Editing an antibody Fv against a gamma-glutamylcyclotransferase family protein

The target was a gamma-glutamylcyclotransferase family protein from Nitrospirota, possibly a single domain of it. Nothing was tested at the bench: all structures and effects on binding came from computation.

Target sequence: MHNLFIHGTLRRGCSNNNLLSGADFIGSAETAEDYALFMVDKKPLITKRPVSKIKGDVYSITEEMMTMVDRLKGNPRINKREVVSVKLEDGKTIEAWLYFHIHPLRNSVLIESGDYTEKKA

Starting design: VH: QVQLQQWGAGLLKPSETLSLTCAVYGGSLSGSYWSWIRQPPGKGLEWIGEILNEDDTDYNPSLKSRVTISVDTSKNQFSLKLSSVTAADTAVYYCARLGFGFDDFGFKNWGQGTLVTVSS VL: DVVMTQSPLSLPVTPGEPASISCRSSQSYRSSFGISLLDWYLQKPGQSPQLLIYLVSNRFSGVPDRFSGSGSGTDFTLKISRVEAEDVGVYYCMQLLRPPYTFGQGTKVEIK

Numbering runs sequentially along each chain rather than by an antibody scheme. Binder residues are marked heavy or light, and all others belong to the target.

The starting design rested on a hydrophobic surface formed largely by the target's helices. In CDR-H3, heavy Phe102 lay against Leu10, Asn16, Leu19 and Leu72, while heavy Asp104 formed a salt bridge with Lys43. In CDR-L1, light Phe33 covered Leu20, Met65 and Val69, and light Gly34 made a backbone hydrogen bond with Leu19. CDR-H2 reached the loop carrying Arg77 and Ile78.

1. Heavy Leu98Glu + heavy Phe100Glu, set against the running best, left a large predicted advantage with the running best. In CDR-H3, heavy Leu98 had grazed Arg71, and heavy Phe100 had lain against Lys73 and Ile78. The variant could not be placed reliably on the target. Despite the basic residues nearby, shielding two new carboxylates from water may have cost too much.

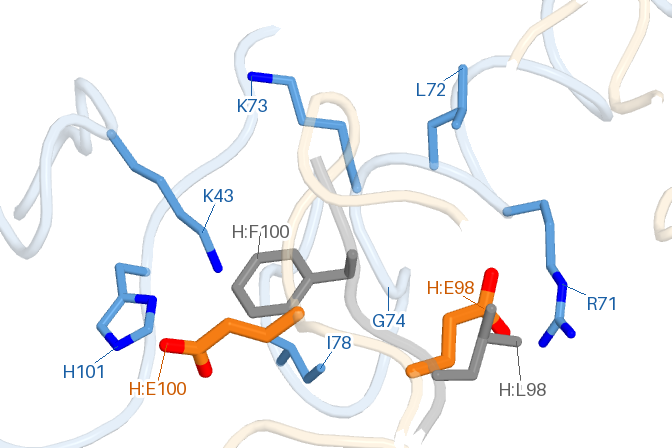
Heavy Leu98Glu + heavy Phe100Glu laid onto the earlier pose near Lys43, Arg71, Lys73 and Ile78, with old side chains gray, new ones orange and target residues blue. Only one of the repeated predictions is pictured each time, with dashes for its possible hydrogen bonds; the text follows the consensus of the predictions, so the two can differ.

2. For heavy Phe102Leu + light Arg30Lys + light Leu37Trp, the predicted binding outlook was strongly negative. Heavy Phe102 and light Leu37 had both pressed on Leu72, and the backbone of light Arg30 had bonded to Glu64. No dependable pose emerged. Shrinking one side chain beside Leu72 while enlarging another may have spoiled the fit.

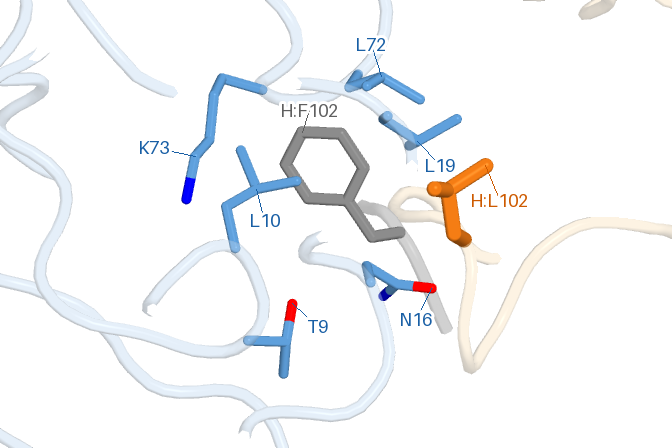
Heavy Phe102Leu with Leu10, Asn16, Leu19 and Leu72.

3. Owing to heavy Glu54Leu + heavy Phe100Thr + light Arg30Pro, the complex strengthened in the prediction. Light Pro30 traded a backbone hydrogen bond for packing against Glu64, Met65 and Met68, and its compact, nonpolar ring plausibly suited those methionines. Heavy Thr100 only brushed the target, and heavy position 54 had no lasting contact before or after. Elsewhere, heavy Tyr33 gained a hydrogen bond to the Arg71 backbone. No edit could be credited alone, and all three were carried forward.

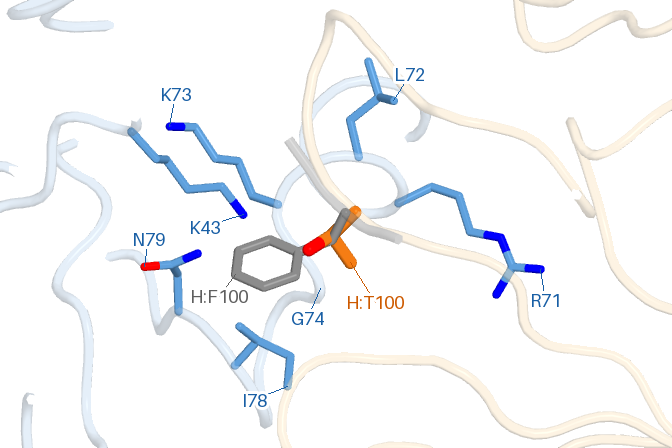
Heavy Phe100Thr with Lys43, Lys73, Gly74 and Ile78.

4. The outcome of heavy Tyr33Leu + heavy Leu52Ala was a predicted gain in binding. Heavy Leu33, in CDR-H1, gave up the tyrosine's contacts with Arg71 and Gly74 and settled against Ile78. Heavy Ala52 kept Arg77 but released Gly74 and Ile78. Heavy Glu50 switched its salt bridge from Arg71 to Arg77, while heavy Asp55 lost its own to Arg77. The smaller side chains may have let this target loop nestle in more comfortably. Both edits were kept.

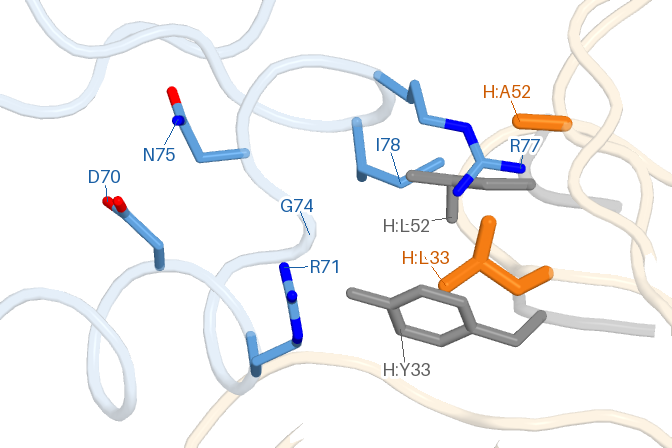
Heavy Tyr33Leu + heavy Leu52Ala with Arg71, Gly74, Arg77 and Ile78.

5. With heavy Asp56Tyr + light Tyr29Phe, the predicted advantage went to the running best by a wide margin. Heavy Asp56 had held Arg77 through a salt bridge, a backbone hydrogen bond and packing, and tyrosine retained only the packing. Light position 29 lost its faint contact with Met68, and the bond between light Gly34 and Leu19 disappeared. Loosening both ends of the interface together probably explained the drop.

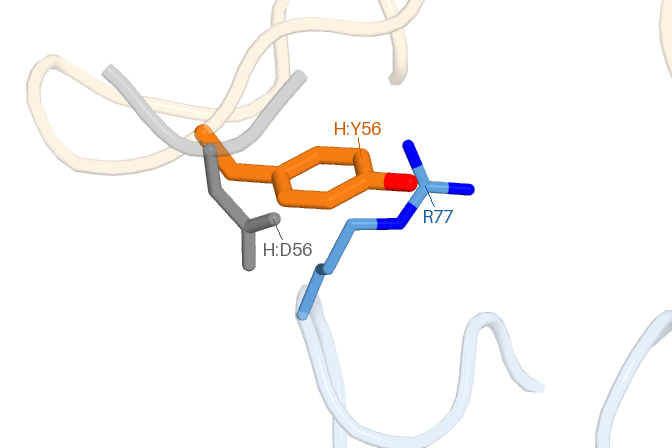
Heavy Asp56Tyr with Arg77.

6. The computed outlook for binding with heavy Ile51Val + light Phe33Gly was negative. Heavy position 51 lost only a glancing contact with Arg77. Light Gly33 gained a backbone hydrogen bond with Leu20 but had no side chain to cover Met65, Met68 and Val69, and light Gly34 let go of Leu19. Uncovering that hydrophobic patch was the likelier cost.

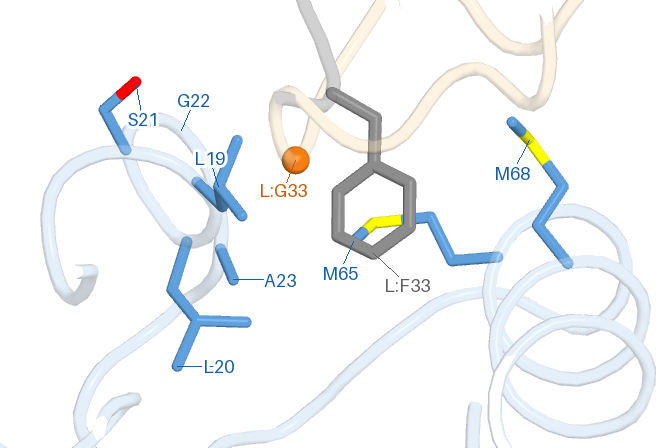
Light Phe33Gly with Leu20, Met65 and Met68.

7. With heavy Phe105Arg + light Phe33Trp + light Tyr101Phe, the modelled complex weakened sharply. Heavy Arg105 still met Leu72, but brought a charge to a nonpolar contact. Light Trp33 spread toward Gly22 and Ala23, left Met68 and bonded to the Leu19 backbone, while light Gly34 lost its bond there. Light Phe101, in CDR-L3, merely skimmed Arg71, where tyrosine had packed. Any of these changes could have contributed.

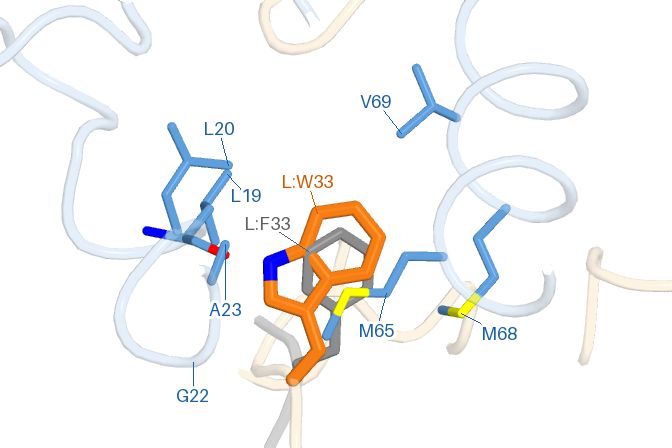
Light Phe33Trp with Leu19, Gly22, Ala23, Met65 and Met68.

8. Heavy Ser28Pro + heavy Asn53Ile + light Leu97Phe resulted in a predicted gain in binding. Heavy Pro28 turned a marginal contact with Arg106 into packing. Heavy Ile53 exchanged hydrogen bonds to Arg77 and His103 for nonpolar contact with His103 and Pro104, and heavy Ser30 and heavy Gly31 also engaged His103. Light Phe97 lay on Met68, as leucine had. The wider hold on the His103 loop seemed to outweigh the loss of the salt bridge from heavy Asp56 to Arg77. All three edits entered the running best.

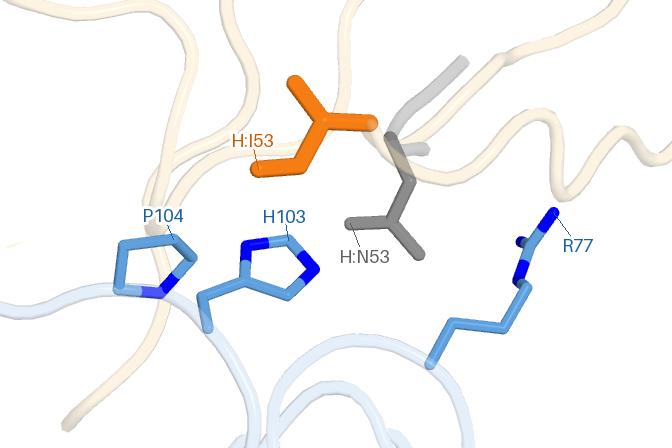
Heavy Asn53Ile with Arg77, His103 and Pro104.

9. Heavy Ser32Gln + heavy Ile53Val + light Phe33Leu versus the running best: the prediction favored the running best. Heavy position 32 grazed Ile78 either way. Heavy Val53, one carbon shorter, no longer reached His103 or Pro104, and heavy Ser30 and heavy Gly31 lost His103 too. Light Leu33 kept Met65 but dropped Leu20, Met68 and Val69. Both shortened side chains appeared too small for their sites.

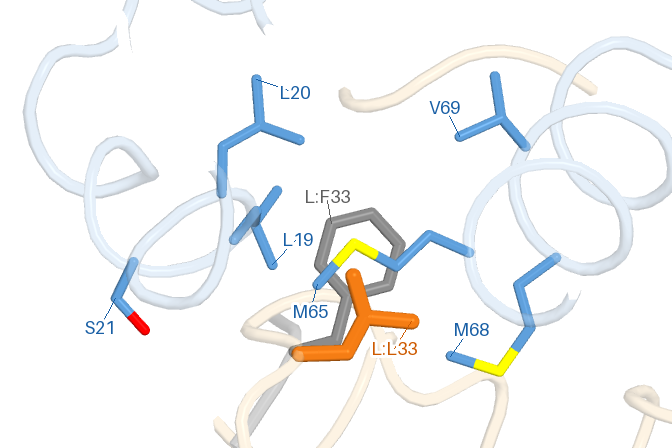
Light Phe33Leu with Leu20, Met65, Met68 and Val69.

10. For light Ser31Asn + light Gly34Arg, the predicted binding outlook was unfavorable. Light position 31 had no stable contact in either form. Light Arg34 leaned on Leu19 but lost the glycine's backbone hydrogen bonds with Leu19 and Ser21, and light Ile35 lost its bond with Leu19. Glycine probably allowed a close backbone approach that a long side chain prevented.

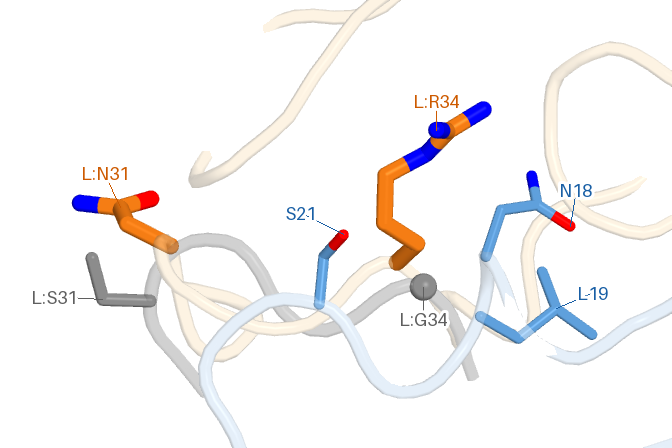
Light Ser31Asn + light Gly34Arg with Asn18, Leu19 and Ser21.

11. Owing to heavy Asp58Val + light Phe33Leu, the complex was predicted to weaken. Heavy position 58 stayed at the fringe of Arg77. Light Leu33 again held only Met65, light Pro30 slipped off that residue, and light Ile35 lost both Met68 and its backbone bond with Leu19. The aromatic ring may have helped to seat its CDR-L1 neighbors.

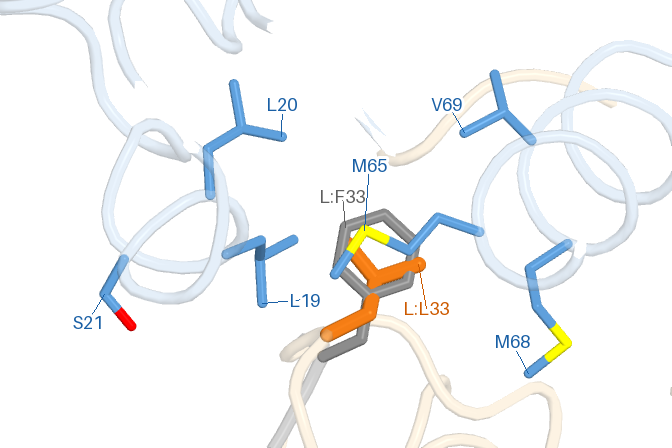
Light Phe33Leu with Leu19, Met65, Met68 and Val69.

12. The outcome of heavy Asp55Gly + light Phe33Leu was a computed loss of binding. Heavy position 55 made no persistent contact before or after. Light Leu33 reached Met65 and Met68 but missed Leu20 and Val69. Heavy Leu54 picked up His103, while heavy Ile53 lost Pro104. Thinner coverage by the leucine was a plausible cause, though the glycine could also have loosened CDR-H2.

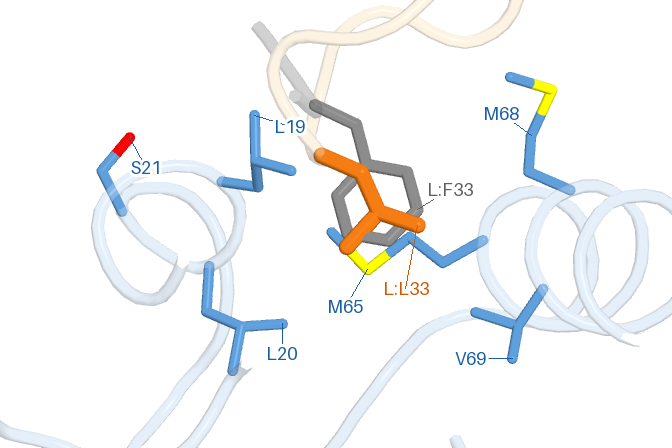
Light Phe33Leu beside Leu20, Met65, Met68 and Val69.

13. Between heavy Asp58Val + light Phe33Leu + light Arg98His and the running best, the predicted advantage lay with the running best. Heavy Val58 now packed against Arg77, and light His98 brushed Thr67, which arginine had not contacted. However, light Leu33 covered only the two methionines, light Pro30 lost both of them, and light Gly34 lost its bond with Leu19. The peripheral gains apparently could not offset a less engaged CDR-L1.

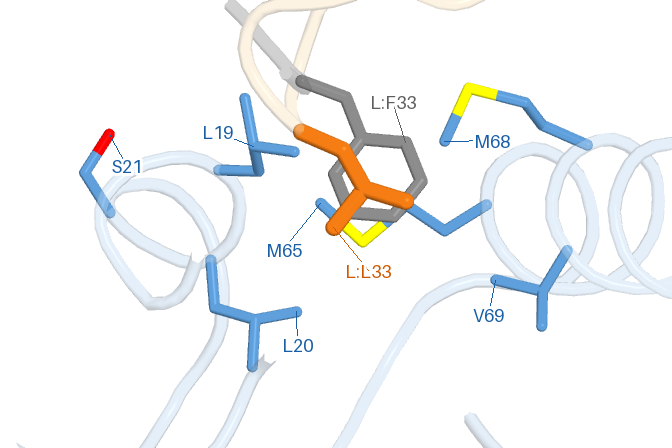
Light Phe33Leu with Leu19, Leu20, Met65 and Met68.

14. The binding outlook for heavy Thr57Gln + heavy Thr100Asp + light Phe33Tyr was strongly negative in the model. Heavy position 57 remained marginal to Arg77. Heavy Asp100 kept the threonine's contacts with Lys43, Lys73 and Ile78, adding a salt bridge with Lys43 and a hydrogen bond to Asn79. Light Tyr33 kept Met65 but left Leu20, Met68 and Val69 for Gly22 and Ala23, perhaps because its hydroxyl suited the nonpolar patch poorly. Heavy Gly31 and heavy Ile53 also lost the His103 loop, so the new polar bonds came alongside losses at two sites.

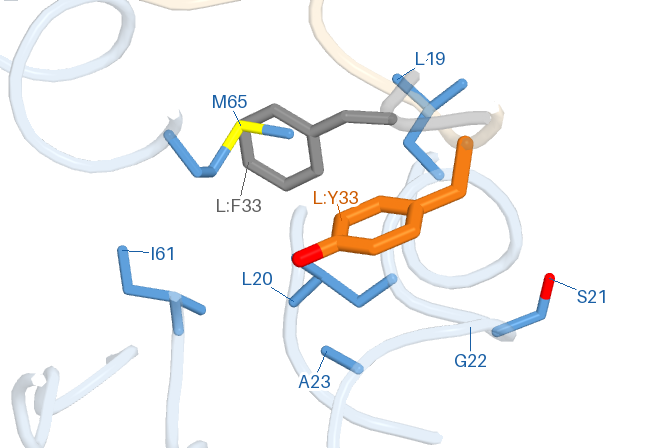
Light Phe33Tyr with Leu20, Gly22, Ala23 and Met65.

The best design overall was variant 8, which combined the edits of variants 3, 4 and 8. It had a confidently modelled interface and was predicted to bind far better than the start.

Final design: VH: QVQLQQWGAGLLKPSETLSLTCAVYGGPLSGSLWSWIRQPPGKGLEWIGEIAILDDTDYNPSLKSRVTISVDTSKNQFSLKLSSVTAADTAVYYCARLGTGFDDFGFKNWGQGTLVTVSS VL: DVVMTQSPLSLPVTPGEPASISCRSSQSYPSSFGISLLDWYLQKPGQSPQLLIYLVSNRFSGVPDRFSGSGSGTDFTLKISRVEAEDVGVYYCMQLFRPPYTFGQGTKVEIK

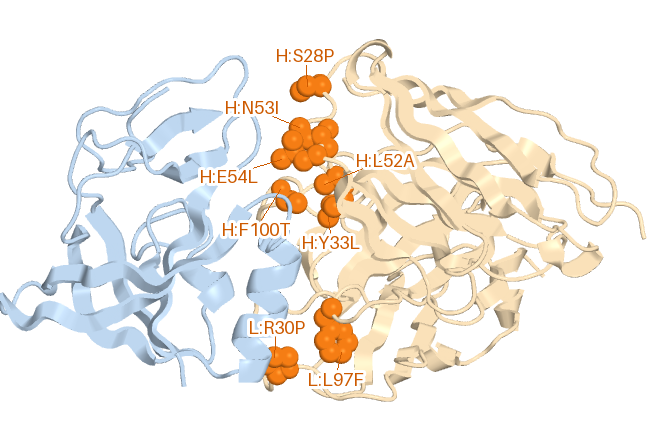
The whole final complex, with the target pale blue, the binder pale orange and side chains that differ from the start shown as orange spheres.

The predictions favored nonpolar coverage of Leu19, Leu20, Met65, Met68, Val69 and Leu72. This came from phenylalanines at heavy 102, heavy 105, light 33 and light 97, supported by light Pro30, light Ile35 and light Leu37. Every variant that replaced light Phe33, whether with glycine, leucine, tyrosine or tryptophan, fared worse, although each carried other edits. Glycine at light 34 suited backbone bonding with Leu19 and Ser21.

Around this core, the predictions favored leucine at heavy 33 against Ile78, a small alanine at heavy 52, and isoleucine at heavy 53 with proline at heavy 28 along the His103 loop. Heavy 100 did best as a neutral threonine, and the acidic heavy Glu50 and heavy Asp104 paired with Arg77 and Lys43. They argued against adding charges to CDR-H3, putting bulk at light 34, or giving up broad hydrophobic packing for an extra polar bond.